# Side-chain replacements in a nanobody against an anti-sigma factor antagonist

The target is an anti-sigma factor antagonist from Pseudomonadota, a kind of protein that helps regulate bacterial transcription.

Target sequence: MDIQLRDANGATIVAVAGKLDALTAADYEKAMKALFADGKTRCVVDFSELTYISSAGLRVLLAAAKQNKAAGGRTVFAGVKGNVLSVIEMTGFTSILSLHDTVDAALGAM

Starting nanobody: DVQLVESGGGLVQPGGSLRLSCAASESILKTNAMAWYRQGPGEQRELVAVILTSGLTIYADSVKGRFTISRDNAKNMVYLLMSNLRPEDTAVYYCNRLRRRPWGQGTQVTVSS

The two are predicted to dock like this:
Amino acid sequence: MDIQLRDANGATIVAVAGKLDALTAADYEKAMKALFADGKTRCVVDFSELTYISSAGLRVLLAAAKQNKAAGGRTVFAGVKGNVLSVIEMTGFTSILSLHDTVDAALGAM
Amino acid sequence: DVQLVESGGGLVQPGGSLRLSCAASESILKTNAMAWYRQGPGEQRELVAVILTSGLTIYADSVKGRFTISRDNAKNMVYLLMSNLRPEDTAVYYCNRLRRRPWGQGTQVTVSS
């Protein structure tokens, strides 16, 4: 799992590549908590290079988004496709997560 | 309190390289994510790179492919290898835990012809 950061329009784009599963879930959670502590609370999580998500990965994804929202921040998601989208659809979380086709669309919703 | 001492900065020409070092006063690297930050003239301090306790690295897009964060847990050292330096990399560079206390003095990097 690889994570890259960039700033755009007062938001932080968090590009996640590879797999978000039981082996990497803790790393994702620690990374997001580190960003929130650094004041990066307007987040676009770019999953365009994410190829797989497990139930463990989904749980930490939701927990981090909820934690950010409770602290007054906002997390939106971009580029969710393929198996990752299917998993989110099957779990019924498409209505809970703010999903956008592209990073530009997600930035517009901020 | 843990003390963090940055070193290795200096004046370099564009395209040059530097290796920054961060010495921690205590054995903290196995239990703390470590980061490099930088602050340019009149700018806010920005996050440049993070190394998690697992060894996973995170980079700002502006330095991707040019900078490498690493650590040596036995020596309590964190490093930032900077290559292909540009004038916009001119800043005071700080090493820190992601909880931001305490801050060191930083090390100045100046990229100028």

The site on the target combines a strand, Asp2 to Arg6, with a helix face running from Asp27 to Asp38, flanked by the loop residues Met1 and Lys40. The 113-residue nanobody meets it with its framework and two binding loops, CDR2 and CDR3. Numbering is sequential along each chain, not by an antibody scheme.

All structures and binding effects here are computed, not measured. Each candidate is made from the best design so far, the parent, and compared with it.

## R100N

Problem: The binder's Arg100, in CDR3, has no lasting contact with the target. Is R100N a help, a hindrance, or neither for binding?

Solution: A large hindrance, by prediction. No reliable pose emerges, which the parent's contacts do not explain. The starting design stays.

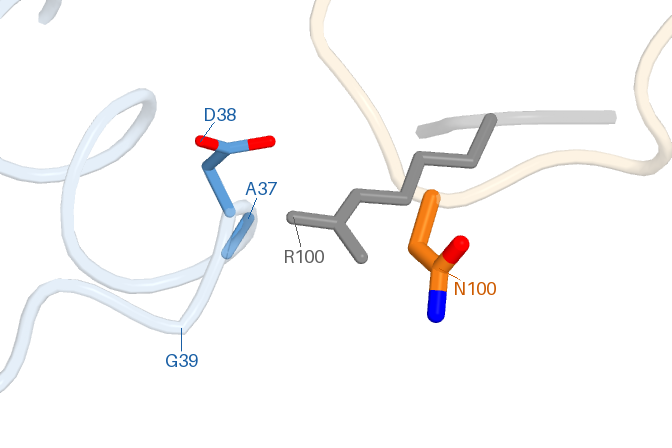
R100N overlaid on the parent's pose, with the old side chain gray, the new one orange, and target Ala37, Asp38 and Gly39 blue. Here and below, any dashes link polar atoms that lie close in one sampled model; the text counts only contacts that most of the models share.

## T57E/I58D

Problem: In CDR2, Thr57 grazes target Ile3, while Ile58 rests against Ile3, Leu5 and Ala31. Does T57E/I58D do anything to binding at all?

Solution: Yes, it greatly weakens predicted binding and is dropped. The binder cannot be placed with confidence. Burying aspartate in a hydrophobic patch is probably costly, though either replacement could be responsible.

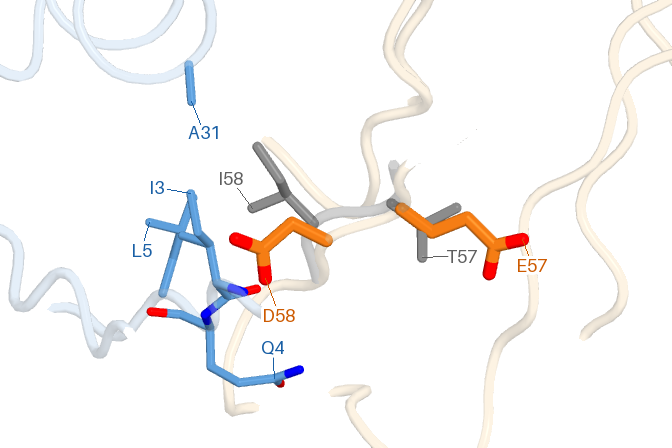
T57E/I58D overlaid on the parent's pose, with target Ile3, Gln4, Leu5 and Ala31.

## T53W/I58V

Problem: CDR2's Thr53 brushes target Lys30, and Ile58 covers the target's Ile3, Leu5 and Ala31. Would T53W/I58V bind more weakly than the parent, or more strongly?

Solution: Much more weakly, the prediction says, so the parent stays. The pose is uncertain. Tryptophan may crowd the helix, or the shorter valine may underfill the patch.

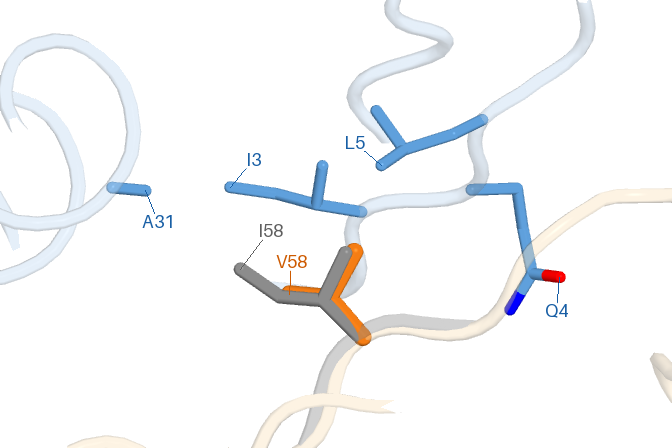
I58V on the parent's pose, with target Ile3, Gln4, Leu5 and Ala31.

## T53D/Y59W

Problem: In CDR2, Thr53 just reaches target Lys30, and Tyr59 forms a backbone-to-backbone hydrogen bond with target Leu5. Does T53D/Y59W compromise recognition?

Solution: No, predicted recognition improves, and both replacements carry forward. Asp53 forms a salt bridge with Lys30, Trp59 bonds through its backbone to target Ile3 as well as Leu5, and framework Lys64 gains a hydrogen bond to target Gln4. Charge pairing and better strand pairing may both contribute.

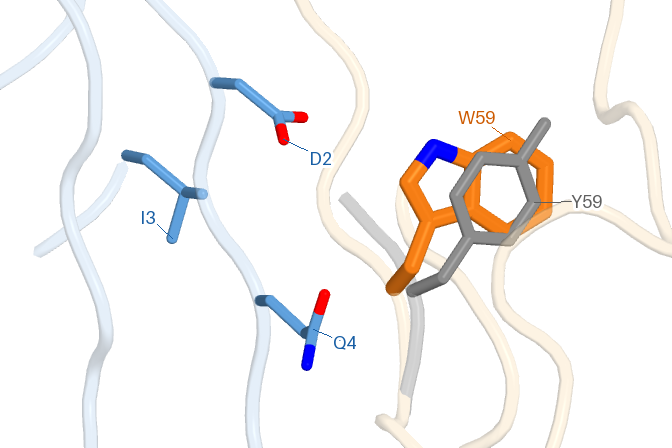
Y59W beside target Asp2, Ile3 and Gln4.

## T57W

Problem: The binder's Thr57 makes only glancing contact with target Ile3. Should we expect T57W to boost binding?

Solution: No, expect a steep decline, so threonine stays. No convincing complex forms. The contacts offer little explanation, though branched threonine may support the local strand shape.

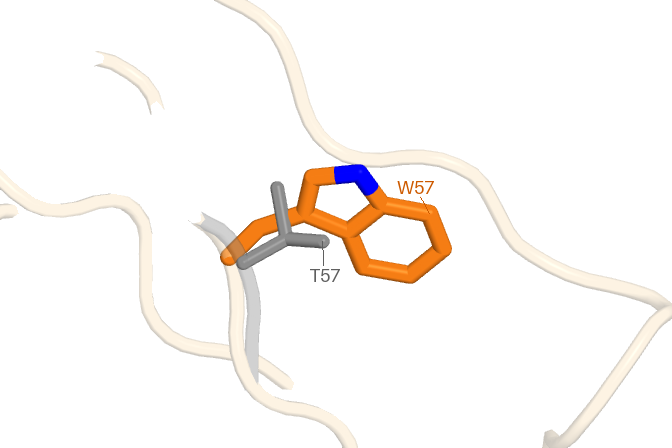
T57W, with no target residue close enough to draw.

## L56T/R99Y

Problem: CDR2's Leu56 leans on target Asp27. CDR3's Arg99 lies against target Asp38, forming a salt bridge and a hydrogen bond to its backbone. What is your verdict on L56T/R99Y: help, hindrance, or neither?

Solution: A major predicted hindrance, and the pair is discarded. The pose is unresolved. Less hydrophobic surface at 56 or an awkward ring at 99 could be to blame.

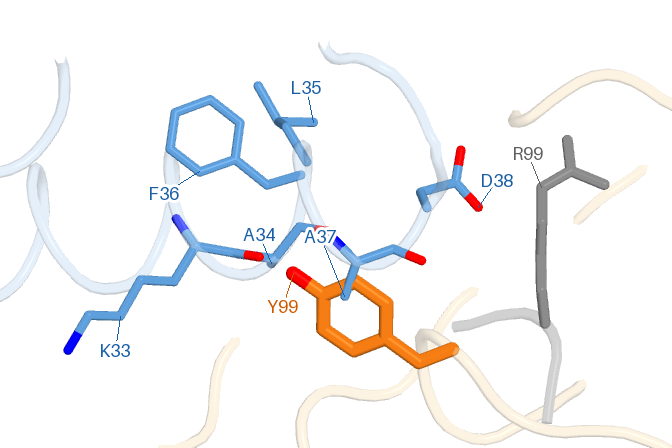
R99Y on the parent's pose, with target Lys33 through Asp38.

## L56F

Problem: The binder's Leu56 has target Asp27 as its one packing partner. Does L56F change binding at all?

Solution: Yes, it greatly strengthens predicted binding, and this candidate becomes the parent. Phe56 keeps the Asp27 contact and adds target Met1 and Ile3. The larger, flat ring appears to span the gap between helix and strand, covering hydrophobic surface that leucine misses.

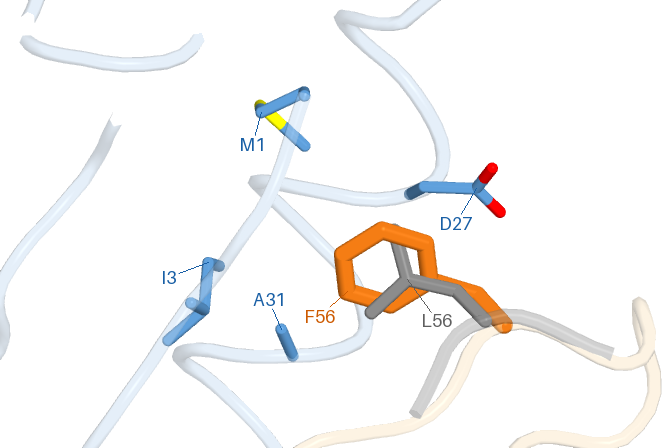
L56F among target Met1, Ile3, Asp27 and Ala31.

## L29I

Problem: Leu29, in the binder's CDR1 loop, makes no consistent target contact. Would L29I make binding weaker or stronger?

Solution: Probably neither; the predictions are roughly equal, and leucine stays. Ile29 also sits clear of the target, which likely explains the indifference.

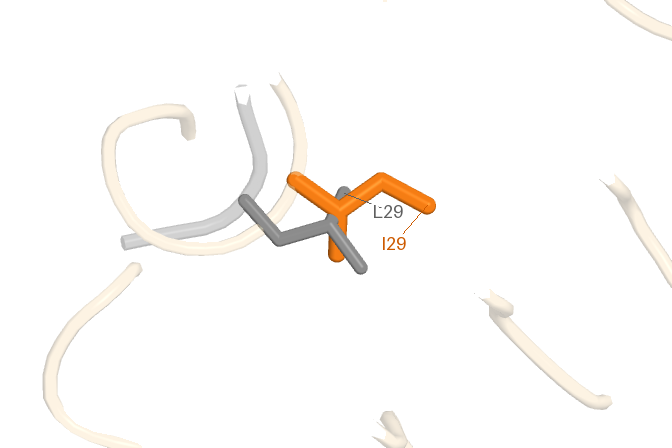
L29I, with no target residue near enough to show.

## S54V

Problem: CDR2's Ser54 hydrogen-bonds to target Asp27. Does S54V compromise recognition?

Solution: Yes, predicted recognition suffers badly, and serine stays. No dependable pose is found. Valine lacks the hydroxyl and adds bulk, probably a poor match for a nearby carboxylate.

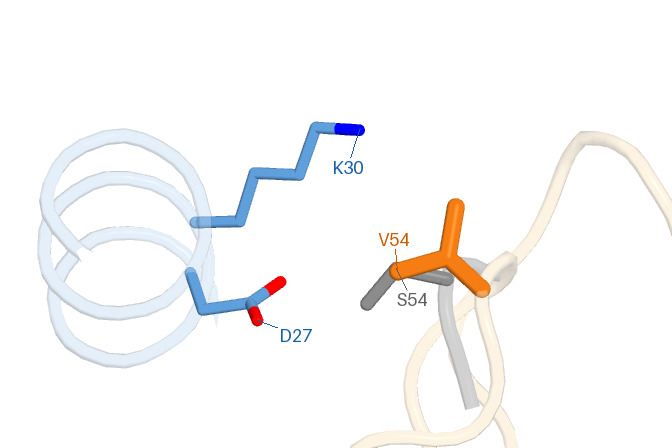
S54V on the parent's pose, with target Asp27 and Lys30.

## L98V/R99I

Problem: In CDR3, Leu98 sits on target Ala34 and Ala37, while Arg99 pairs with target Asp38. Should we expect a boost from L98V/R99I?

Solution: No, expect a sharp decline; neither is kept. The binder's placement becomes uncertain. Valine shortens the reach toward the alanines and isoleucine cannot form a salt bridge, so either may contribute.

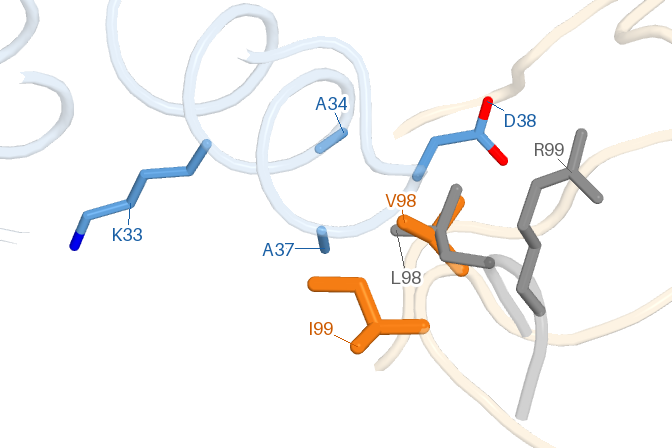
L98V/R99I on the parent's pose, with target Lys33, Ala34, Ala37 and Asp38.

## L52I/S54Y

Problem: CDR2's Leu52 nestles against target Lys30 and Ala31, and Ser54 bonds to target Asp27. Is L52I/S54Y a help, a hindrance, or neither?

Solution: A severe hindrance in the prediction, leaving the parent unchanged. No clear pose emerges. Tyrosine may be too large for serine's spot, though isoleucine's different branching could also matter.

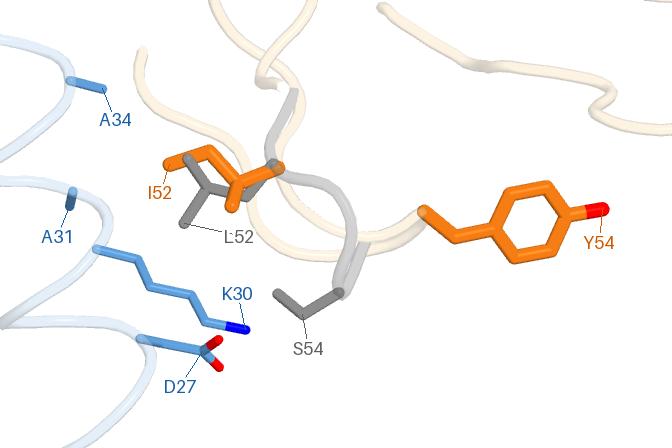
L52I/S54Y on the parent's pose, with target Asp27, Lys30, Ala31 and Ala34.

## L98K

Problem: The binder's Leu98 covers Ala34 and Ala37 on the target helix. Does L98K do anything to binding?

Solution: Yes, it sharply weakens modelled binding and is rejected. Lys98 holds no stable contact, and neighbouring Arg99 loses its salt bridge to target Asp38. Two alanine methyl groups presumably offer little to a charged side chain.

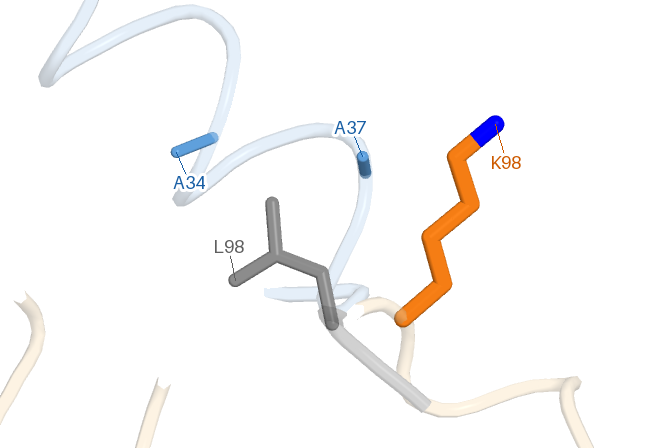
L98K beside target Ala34 and Ala37.

## D53E/L98I

Problem: The binder's Asp53 forms a salt bridge with target Lys30, and its Leu98 touches target Ala34 and Ala37. Would D53E/L98I bind more weakly or more strongly?

Solution: More strongly, by prediction, making this the new parent. Glu53 only skims Lys30, but Ile98 adds target Asp38 to its contacts, and binder Leu52 now reaches target Asp27. Broader packing may outweigh the lost salt bridge, though neither replacement can be credited alone.

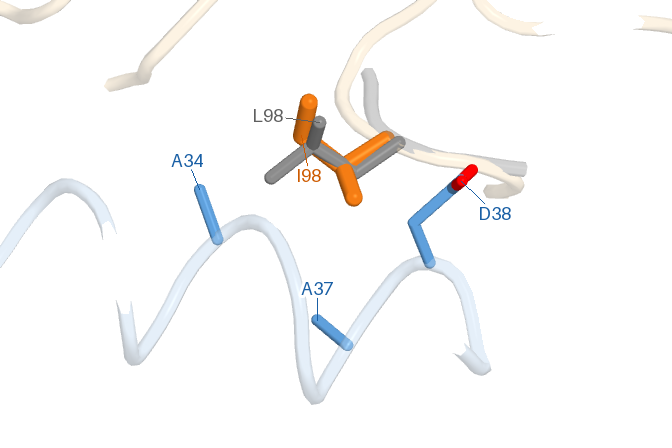
L98I beside target Ala34, Ala37 and Asp38.

## R99Y

Problem: The binder's Arg99 holds target Asp38 through packing, a salt bridge and a hydrogen bond. Does R99Y alone compromise recognition?

Solution: Yes, computed recognition is heavily compromised, so arginine stays. There is no trustworthy pose. Tyrosine removes the charge, and its ring may leave the loop unable to compensate.

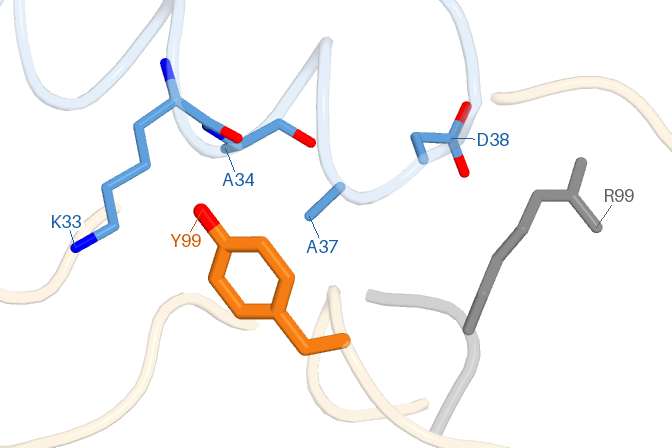
R99Y on the parent's pose, with target Lys33, Ala34, Ala37 and Asp38.

## S54D/R99P

Problem: The binder's Ser54 and Arg99 each engage a target aspartate, Asp27 and Asp38 respectively. Should we expect S54D/R99P to boost binding?

Solution: No, expect a large drop, and the parent stands. The complex is poorly defined. Asp54 might repel Asp27, while proline might reshape CDR3; this candidate cannot separate the two.

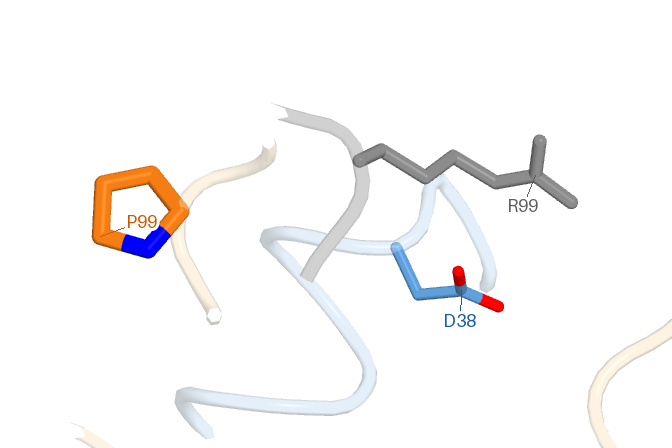
R99P on the parent's pose, with target Asp38.

## R99P

Problem: Arg99 is the binder's salt-bridge partner for target Asp38. What is your verdict on R99P alone: help, hindrance, or neither?

Solution: Neither, really: predicted binding is about level, and the parent is kept. Pro99 just brushes target Ala37, and binder Leu52 loses its contact with target Asp27. However, binder Arg100 takes over the Asp38 salt bridge, despite approaching the target's positive Lys40. That handover may explain why proline is tolerated where tyrosine is not. It also points to S54D as the previous candidate's main liability.

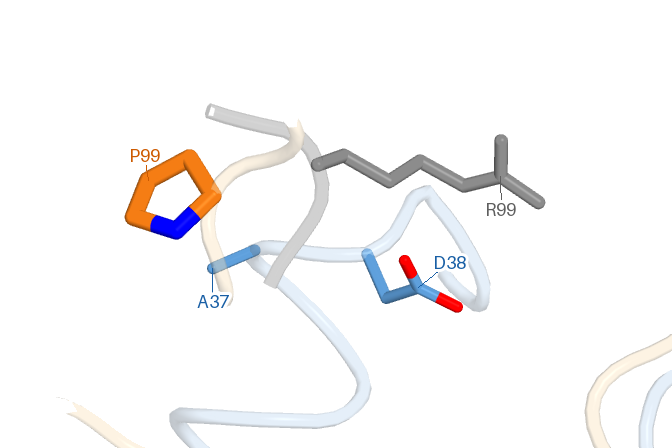
R99P beside target Ala37 and Asp38.

## S54N

Problem: The binder's Ser54 shares a hydrogen bond with target Asp27. Does S54N affect binding at all?

Solution: Yes, predicted binding is far weaker, and serine remains. Asn54 still bonds to Asp27, but binder Leu52 no longer packs against that residue. The hydrogen bond alone seems insufficient: small size probably matters too, consistent with the valine, tyrosine and aspartate candidates.

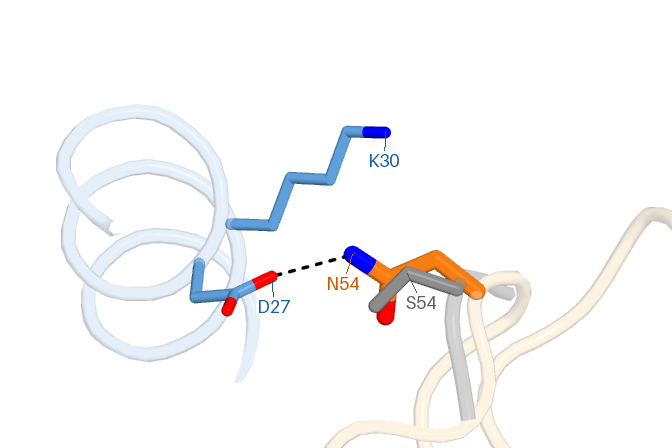
S54N beside target Asp27 and Lys30.

## L52N/I58N

Problem: The binder's Leu52 contacts target Asp27, Lys30 and Ala31, and its Ile58 contacts Ile3, Leu5 and Ala31. Would L52N/I58N bind more weakly or more strongly?

Solution: Far more weakly, as modelled, so both are dropped. No pose is convincing. Polar amides are likely poor substitutes for the hydrocarbon around Ala31.

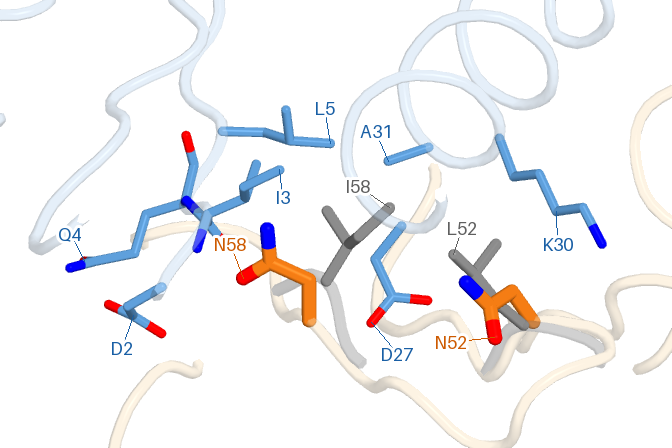
L52N/I58N on the parent's pose, with target Asp2 through Leu5, Asp27, Lys30 and Ala31.

## L52M/F56W

Problem: The binder's Leu52 lies on target Asp27, Lys30 and Ala31, while its Phe56 meets Met1, Ile3 and Asp27. Does L52M/F56W compromise recognition?

Solution: Yes, predicted recognition falls steeply, and the parent stays. The binder finds no settled position. Both side chains remain hydrophobic, so shape may be the issue, whether methionine's flexibility or tryptophan's bulk.

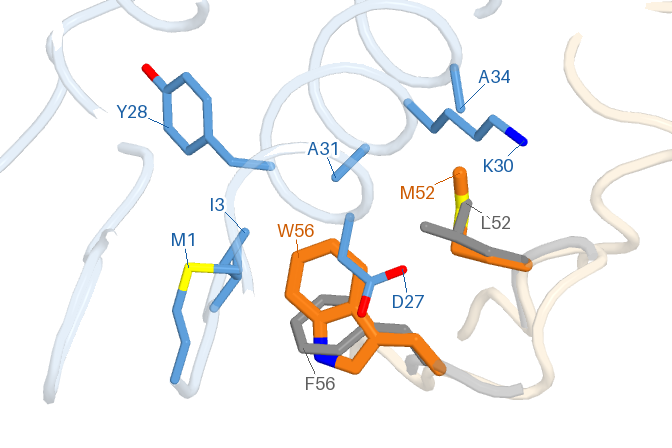
L52M/F56W on the parent's pose, with target residues including Met1, Ile3, Asp27, Lys30 and Ala31.

## The resulting design

The best design carries T53E/L56F/Y59W/L98I, accumulated through T53D/Y59W, L56F and D53E/L98I. It is predicted to bind far better than the start, with a confidently modelled interface.

Final sequence: DVQLVESGGGLVQPGGSLRLSCAASESILKTNAMAWYRQGPGEQRELVAVILESGFTIWADSVKGRFTISRDNAKNMVYLLMSNLRPEDTAVYYCNRIRRRPWGQGTQVTVSS

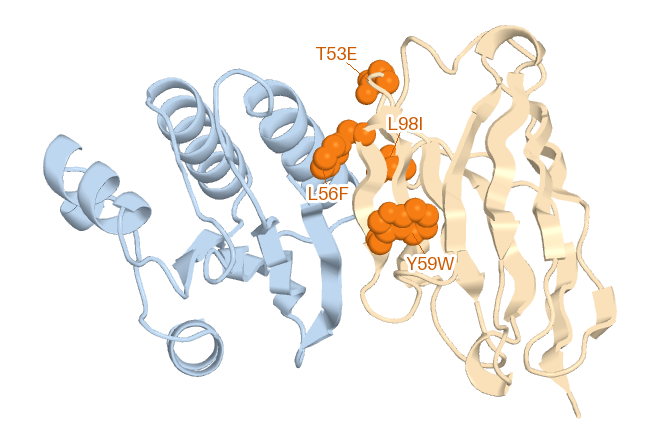
The whole final complex, with the target pale blue, the binder pale orange, and side chains that differ from the start as orange spheres.

## What this target wants from a binder

The predictions favor closely fitted hydrophobic side chains between the target's strand and helix. The binder's Leu52, Phe56 and Ile58 supply them, with phenylalanine the clearest single gain. Alongside, binder Trp59 and Asp61 pair with the target strand through backbone hydrogen bonds.

Along the helix, they favor a small serine at binder position 54 facing target Asp27, and isoleucine or leucine at 98 over target Ala34 and Ala37. Target Asp38 takes a hydrogen bond from framework Tyr37 and a salt bridge from a CDR3 arginine, normally Arg99. Acidic residues at binder position 53 accompany two gains, but a salt bridge to target Lys30 appears dispensable.

On the binder, the predictions argue against enlarging Ser54, or placing tryptophan at 57, lysine at 98 or tyrosine at 99. Polar residues at 52, 56 and 58 also look unfavorable, though they appear only in paired replacements. Finally, they favor keeping Thr57 and Arg100: a residue with little target contact is not necessarily free to change.